The binder covers a patch of the archaeal ribonuclease VapC where helices and short loops expose aromatic and leucine side chains, along with acidic groups and arginines. It is an 82-residue minibinder that meets this surface with its third and fourth helices, the loop between them and its tail.

Target sequence: MTETIVFDTEPLIAYLDDEPGSDTVEAWIDRVASGEVEGYVSPVTKTEVLYVGSRVGFRPGAVRASLERLEELGVTVSDPRACWDSAAALKEAYTMALGDAYALATADAVGGTLLVGADDDFDEVDADIVRFRDEPA

Starting binder sequence: SEAKEKLKRLEKRFKKFLSSIRPDITDDEAEELENEFDEKFGKVKNIEELEKGKKEMKKVLVELGKKVDKVSIVDAIDFLRN

In silico complex, binder last:
Amino acid sequence: MTETIVFDTEPLIAYLDDEPGSDTVEAWIDRVASGEVEGYVSPVTKTEVLYVGSRVGFRPGAVRASLERLEELGVTVSDPRACWDSAAALKEAYTMALGDAYALATADAVGGTLLVGADDDFDEVDADIVRFRDEPA
Amino acid sequence: SEAKEKLKRLEKRFKKFLSSIRPDITDDEAEELENEFDEKFGKVKNIEELEKGKKEMKKVLVELGKKVDKVSIVDAIDFLRN
């Protein structure tokens, strides 16, 4: 059974910006690139990476090129039409941002685990998650 | 030695990476990258020094993504891997 991982915003920013835990995210990306793991990213996560990347100082074109490269390595962009209603259910059930709800809904839709950071919003969520670090940067 | 063999492969990957981004950077930026590479790897004699150089060079390449549009940080990180 092939493992499936969904990348949330915080892990991708940590990877690009060489934050604590970046080596753990890099290992997941390497496993996707080798075909050992199926990797996904939501278009909503891509949107968040672009503007969060700008806020941490990256040029927008550098972030776009980086996202394109992840896709070339084998990270599949998910179809939000498969999970928009489950994202609504998650947002209603938990105190979380809409982006987090889409990330969890994406993981559920593809039968995978969501890779998240230390965000407390996930502490109470009954979902299949894995953290790349235990404390925020 | 193993370290020198790995360093030769790393040098080839660096030249390829630099060539791939050359249209998107200035002559000064290219020279700076070459100087940083030489500084981080020019005196490497063993695996420990090679890995230290990779960690230090990664910081330089992350900063490149904050100065230059269209340069993939993923590609920059990738050339440092085996």

Every structure here is modeled, and every verdict on binding is a prediction drawn from that model rather than a measurement. Each round makes its replacements in the binder, working from the best design so far.

## Round 1: Positions 70, 73 and 81

What happens with Lys70 to Tyr, Ile73 to Ser and Arg81 to Asp? Lys70 only grazes the target, Ile73 nestles against its Leu16, Phe58 and Ala62, and Arg81 forms salt bridges with its Glu26 and Asp30.

The variant comes out far behind in the prediction. Ser73 hydrogen-bonds to the backbone of target Leu16 but gives up Phe58 and Ala62, while Asp81 sits near target Glu26. Lost hydrophobic packing and charge repulsion could both contribute.

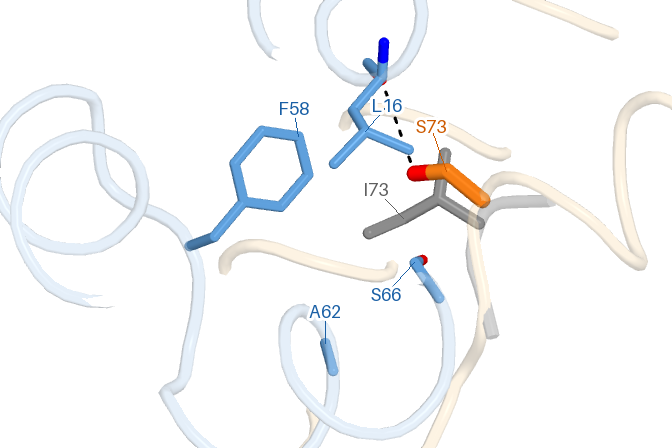
Ile73 to Ser beside target Leu16, Phe58, Ala62 and Ser66, with the old side chain gray, the new one orange and target residues blue. Dashes in these pictures mark polar contacts in a single prediction; the discussion ignores those that don't recur across predictions.

## Round 2: Position 70

Does Lys70 to Gly matter, in a loop position that skims target Gly61, Ala62 and Ala65?

Predicted binding is about unchanged, so the starting design stays. Gly70 brushes only Ala65, and the binder's Asp69 gains a salt bridge to target Arg59. The lysine side chain apparently contributes little.

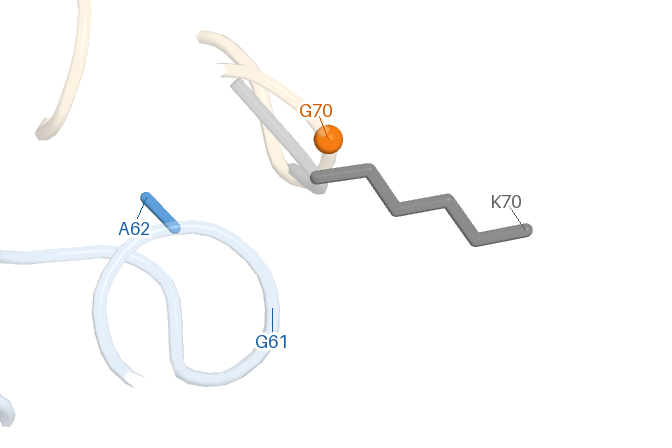
Lys70 to Gly near target Gly61 and Ala62.

## Round 3: Positions 47, 65 and 70

How do Ile47 to Val, Gly65 to Ala and Lys70 to Val fare? Ile47 has no lasting target contact, Lys70 is peripheral, and Gly65 in helix 3 shares a backbone hydrogen bond with target Arg59.

Together they are predicted to diminish binding sharply. Ala65 keeps that bond and meets target Phe58, but binder Asp69 and Arg81 lose their packing against target Gly61 and Glu26, respectively. The added methyl may disturb a close backbone approach, though it is not tested alone.

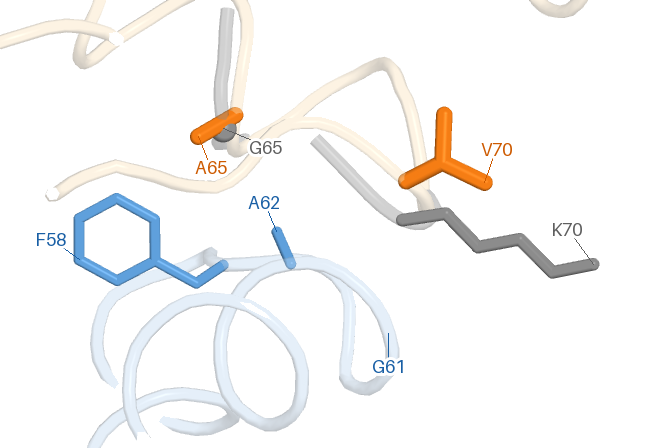
Gly65 to Ala and Lys70 to Val, with target Phe58, Gly61 and Ala62.

## Round 4: Position 75

What does Asp75 to Ala do, given that this helix 4 aspartate forms a salt bridge with target Arg69?

The prediction comes out about level, and the replacement is not kept. Ala75 hardly reaches Arg69, but the binder's Asp78 takes over the bridge and its Val74 gains contact with target Tyr15, which may compensate.

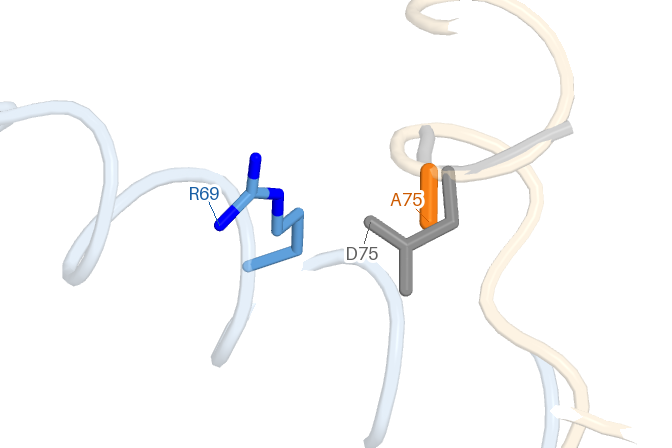
Asp75 to Ala beside target Arg69.

## Round 5: Positions 12, 77 and 78

What about Lys12 to Glu, Ile77 to His and Asp78 to Gln? Ile77 in helix 4 rests on target Tyr15, while neither Asp78 nor Lys12, over in helix 1, touches the target steadily.

This combination comes out ahead in the prediction and becomes the best design so far. His77 still rests on target Tyr15 and adds hydrogen bonds to the backbone of Tyr15 and Leu16, while Gln78 reaches target Leu73. These additions plausibly explain the gain, but no single replacement can claim it.

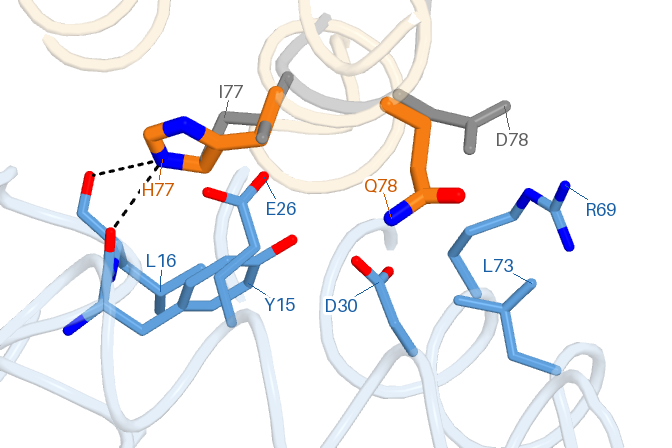
Ile77 to His and Asp78 to Gln, with target residues including Tyr15, Leu16 and Leu73.

## Round 6: Positions 62, 66 and 70

Where do Val62 to Lys, Lys66 to Tyr and Lys70 to Gln lead? Val62 lies against target Asp17 and Phe58. Lys66 pairs with that same aspartate, hydrogen-bonds to the target's Val56 backbone and runs along its Gly57 and Phe58, while Lys70 sits at the rim.

The design falls far behind in the prediction. Its placement on the target is too uncertain to read new contacts, though losing the Lys66 salt bridge and putting a charge beside Phe58 are plausible causes.

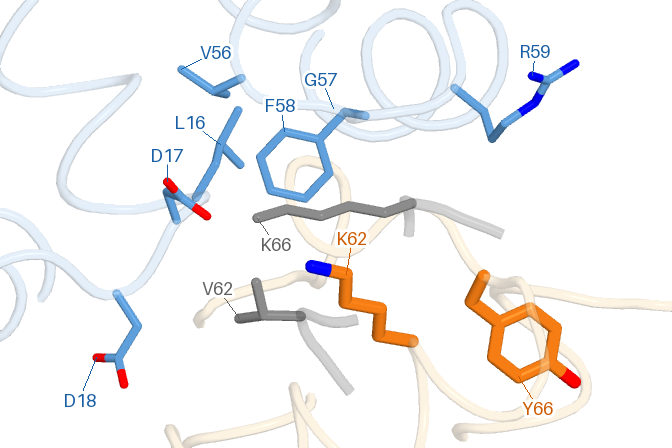
Lys66 to Tyr and Val62 to Lys, laid onto the earlier design's pose near target Asp17, Val56 and Phe58.

## Round 7: Position 75 in a new setting

With Glu12, His77 and Gln78 in place, how does Asp75 to Ala behave? The aspartate still bridges to target Arg69.

This time it is predicted to boost binding, and Ala75 is carried forward. It makes only glancing contact with Arg69, while binder Val74 gains packing against target Tyr15. Both also happen in round 4, so the contacts do not explain the difference. The replacement's value evidently depends on the surrounding sequence.

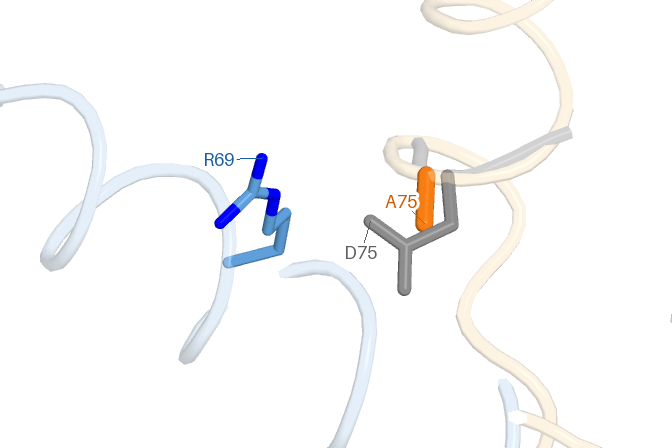
Asp75 to Ala next to target Arg69.

## Round 8: Position 41

Does Phe41 to Leu have any effect from helix 2, where it has no stable contact with the target?

The prediction barely moves, and Phe41 stays. Leucine makes no lasting contact either, which probably explains the tie.

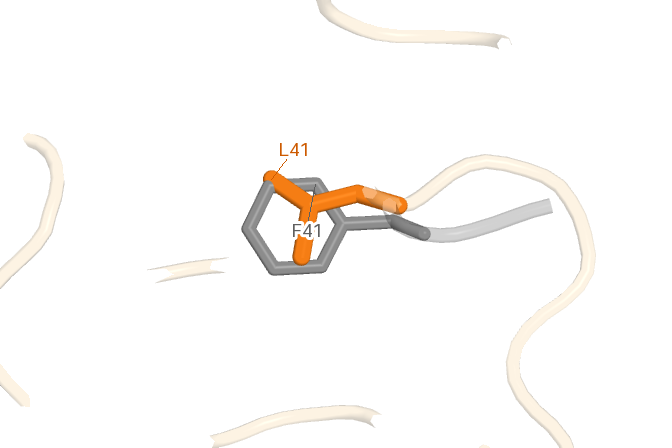
Phe41 to Leu, with no target residue close enough to draw.

## Round 9: Positions 70, 75 and 78

What follows from Lys70 to Glu, Ala75 to Ser and Gln78 to Arg? The first two only brush the target, while Gln78 leans on its Leu73.

Predicted binding holds about steady, and none is adopted. Arg78 keeps the Leu73 contact and adds a salt bridge to target Asp30. Surface charge pairs compete with water, which may be why no net benefit appears.

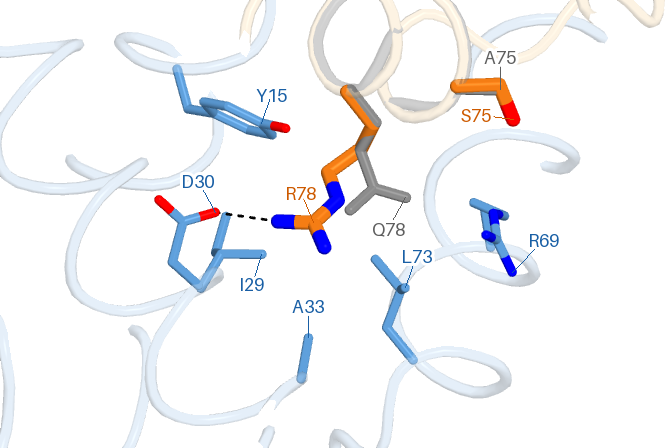
Gln78 to Arg and Ala75 to Ser near target Asp30, Arg69 and Leu73.

## Round 10: Positions 25, 70 and 77

How does the design take Ile25 to Leu, Lys70 to Gly and His77 to Phe? Ile25 has no steady target partner and Lys70 only faint ones, but His77 lies on target Tyr15 and bonds to the backbone there and at Leu16.

It comes out roughly even in the prediction, leaving the best design so far in place. Phe77 cannot make histidine's hydrogen bonds but presses against both residues, suggesting that ring packing can stand in for them.

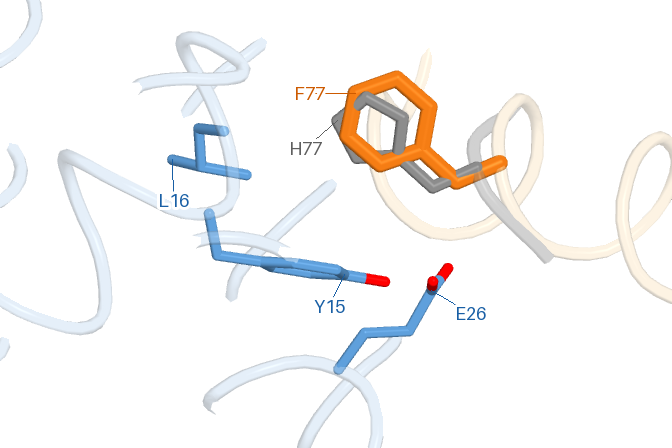
His77 to Phe with target Tyr15, Leu16 and Glu26.

## Round 11: Position 67

What does reversing a charge with Lys67 to Glu do, at a helix 3 position that just grazes target Arg59?

There is no clear change in predicted binding, and Lys67 remains. Glu67 also just grazes the arginine, so the opposite charges probably engage too loosely to matter.

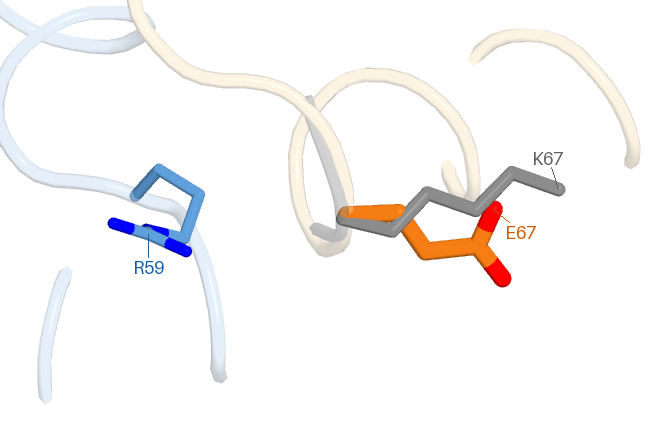
Lys67 to Glu near target Arg59.

## Round 12: Positions 69, 71 and 72

How does the loop respond to Asp69 to Glu, Val71 to Lys and Ser72 to Glu? Asp69 lies against target Arg59 and Gly61, bonding to the latter's backbone. Val71 skims target Ala62, Ala65 and Ser66, and Ser72 sits on Ala65.

The set is predicted to diminish binding greatly. Glu69 and Glu72 form salt bridges with target Arg59 and Arg69, respectively, yet binder Gly65 loses its backbone bond to Arg59 and binder Gln78 leaves target Leu73. The longer side chains may unsettle the overall fit.

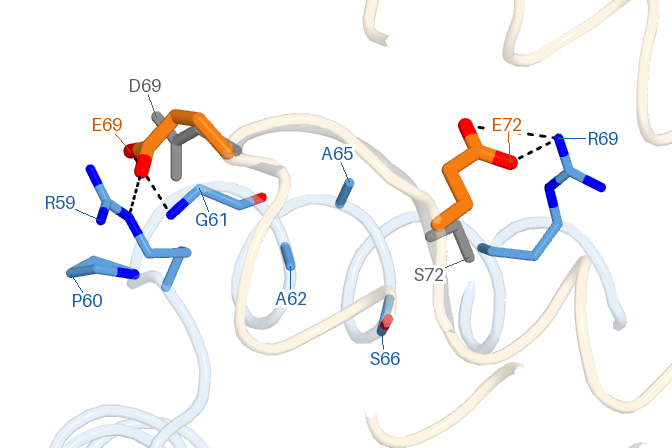
Asp69 to Glu and Ser72 to Glu, with target Arg59, Gly61, Ala65 and Arg69.

## Round 13: Positions 62, 70 and 72

What comes of Val62 to Arg, Lys70 to Met and Ser72 to Thr? Val62 touches target Asp17 and Phe58, Ser72 touches target Ala65, and Lys70 is marginal.

The prediction puts this variant far behind. Arg62 abandons Phe58 for the target's Asp18 and its backbone at Tyr15 and Leu16, while Thr72 adds contact with target Ser66. Binder Gly65 and Lys66 lose their hydrogen bonds to the target backbone, suggesting that helix 3 is displaced.

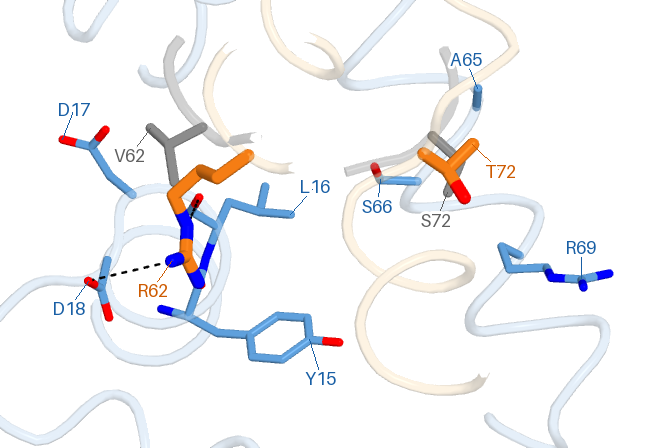
Val62 to Arg and Ser72 to Thr near target Tyr15, Leu16, Asp18, Ala65 and Ser66.

## Round 14: Positions 66, 72 and 75

Do Lys66 to Arg, Ser72 to Thr and Ala75 to Thr shift anything? Lys66 holds target Asp17 and the stretch from Val56 to Phe58, Ser72 meets target Ala65, and Ala75 scarcely reaches target Arg69.

They are predicted to diminish binding substantially. The new residues keep the same partners, but binder Asp69 and Ile73 lose packing on target Arg59 and Ala62, respectively. Added bulk may loosen these neighbors, although the contacts hardly explain so large a drop.

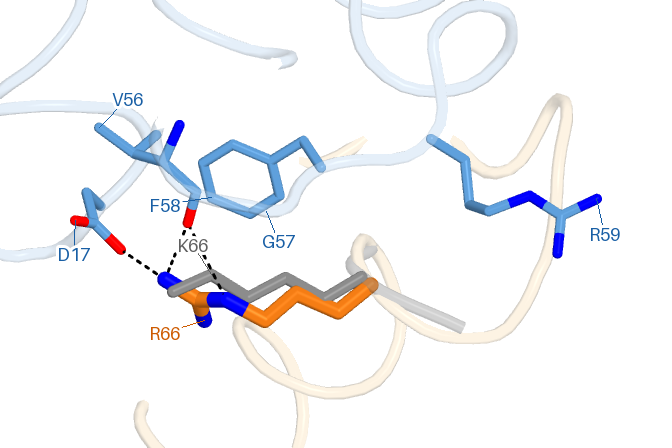
Lys66 to Arg with target Asp17, Val56, Gly57 and Phe58.

## Round 15: Positions 62, 70 and 74

What is the effect of Val62 to Leu, Lys70 to His and Val74 to Gln? Val62 rests on target Asp17 and Phe58, Lys70 lies at the edge, and Val74 tucks among target Tyr15, Ser66, Arg69 and Leu70.

This design lands far behind in the prediction. All three positions keep their partners and Gln74 adds a hydrogen bond to Tyr15, but binder Lys66 loses its bond to target Val56. A polar amide in a partly hydrophobic niche could be responsible, as could the larger Leu62.

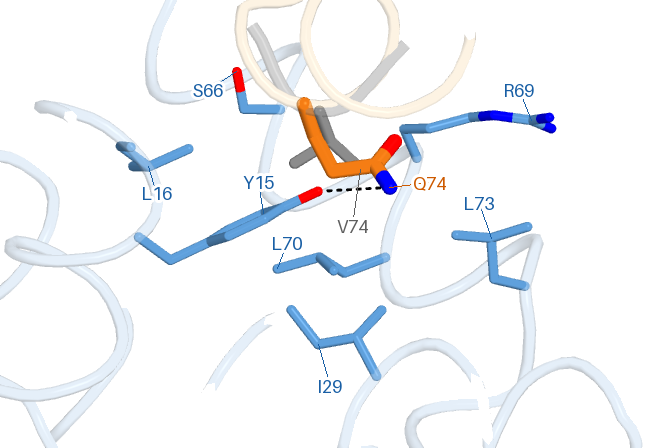
Val74 to Gln among target Tyr15, Ser66, Arg69 and Leu70.

## Round 16: Positions 67, 70 and 72

How do Lys67 to Asn, Lys70 to Gly and Ser72 to Glu play out? Both lysines touch the target lightly, and Ser72 sits against its Ala65.

The trio is predicted to diminish binding steeply. Glu72 bridges to target Arg69 but also approaches the target's own Glu72. Since earlier changes at 67 and 70 are neutral alone, suspicion falls on the new glutamate's size and charge.

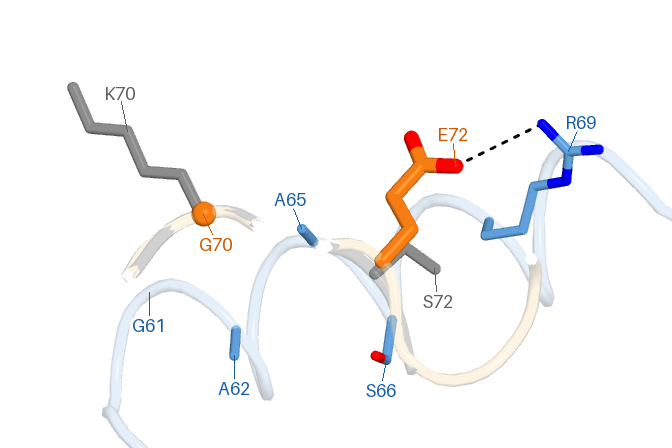
Ser72 to Glu and Lys70 to Gly near target Gly61, Ala65 and Arg69.

## Round 17: Position 72

What does Ser72 to Leu do by itself, at the contact with target Ala65?

It comes out far behind in the prediction. Leu72 still meets Ala65, so the contacts offer no explanation. Serine may suit the tight approach or help start helix 4, a reading consistent with the setbacks for variants carrying Thr or Glu here.

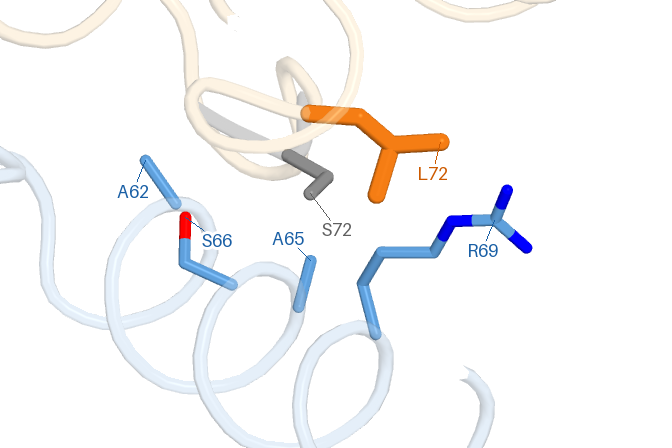
Ser72 to Leu with target Ala62, Ala65, Ser66 and Arg69.

## Round 18: Positions 58, 70 and 77

Where do Lys58 to Asn, Lys70 to Trp and His77 to Gln leave things? Lys58 lies on target Asp18 and pairs with its Asp23, Lys70 is peripheral, and His77 engages target Tyr15 and Leu16.

The variant trails far behind in the prediction. Gln77 preserves histidine's contacts, Trp70 merely brushes target Ala65, and Asn58 hydrogen-bonds to Asp18 without a salt bridge. Losing a positive charge beside this acidic patch may hurt, as may losing the ring at 77.

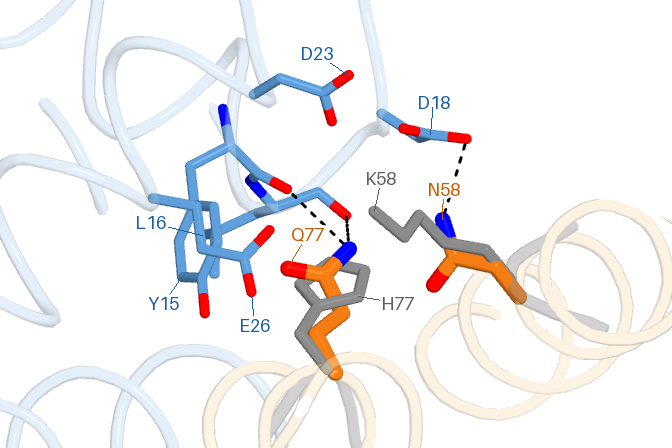
His77 to Gln and Lys58 to Asn near target Tyr15, Leu16, Asp18 and Asp23.

## Round 19: Positions 62, 71 and 81

What about Val62 to Ala, Val71 to Ala and Arg81 to Lys? Val62 contacts target Asp17 and Phe58, Val71 grazes the helix around target Ala65, and Arg81 pairs with target Asp30.

The combination comes out behind in the prediction. Lys81 keeps the salt bridge, but Ala62 no longer reaches target Phe58, and binder Lys66 and His77 lose their bonds to target Val56 and Leu16, respectively. Alanine may be too small to fill valine's place at 62.

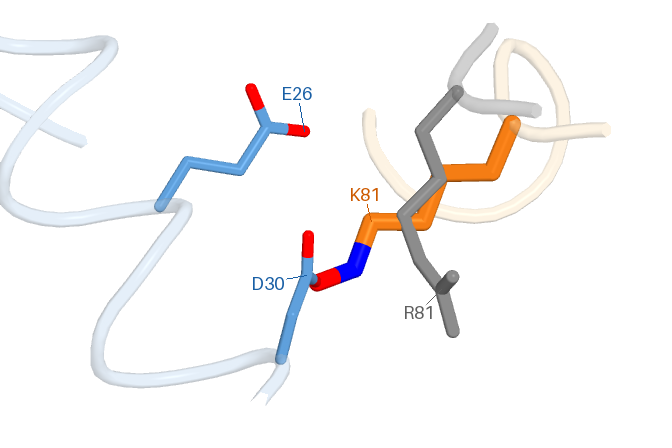
Arg81 to Lys beside target Glu26 and Asp30.

## What this surface asks of a binder

The best design overall comes from round 7 and is predicted to boost binding over the start. It carries Lys12 to Glu, Asp75 to Ala, Ile77 to His and Asp78 to Gln.

Final binder sequence: SEAKEKLKRLEERFKKFLSSIRPDITDDEAEELENEFDEKFGKVKNIEELEKGKKEMKKVLVELGKKVDKVSIVAAHQFLRN

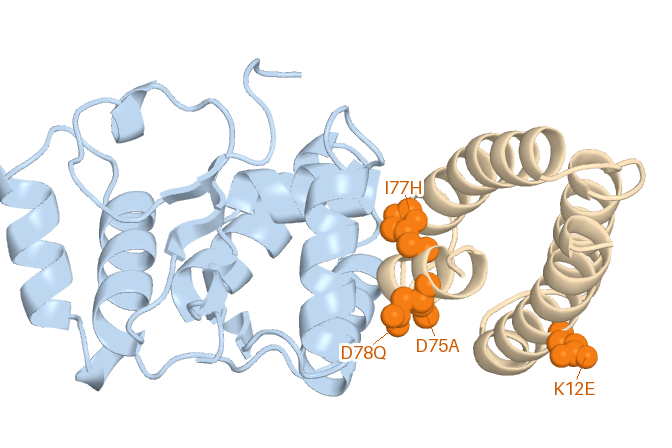
The final complex, with the target pale blue, the binder pale orange and side chains that differ from the start as orange spheres.

The predictions favor a center of compact hydrophobic side chains: binder Val62 and Ile73 against target Phe58, and Val74 against target Tyr15 and Leu70. Beside them, position 77 suits a ring, either His or Phe, and Ala is preferred to Asp at 75 once Glu12, His77 and Gln78 are present.

Around that center, they favor positive charges at binder positions 58, 66 and 81, facing target Asp23, Asp17 and Asp30, and short residues where the backbones draw close, namely binder Gly65, Asp69 and Ser72. Most of these preferences are inferred from grouped replacements, with direct support for Ser over Leu at 72 and for Ala at 75. Leu41, Glu67 and Gly70 in the binder each make little difference.

The changes to avoid appear to be bulk at 65 or 72, polar side chains at 73 or 74, a different size or a charge at 62, and an acid at 81. New salt bridges are no guarantee of a predicted gain, particularly when they come at the expense of snug packing or hydrogen bonds to the target's backbone.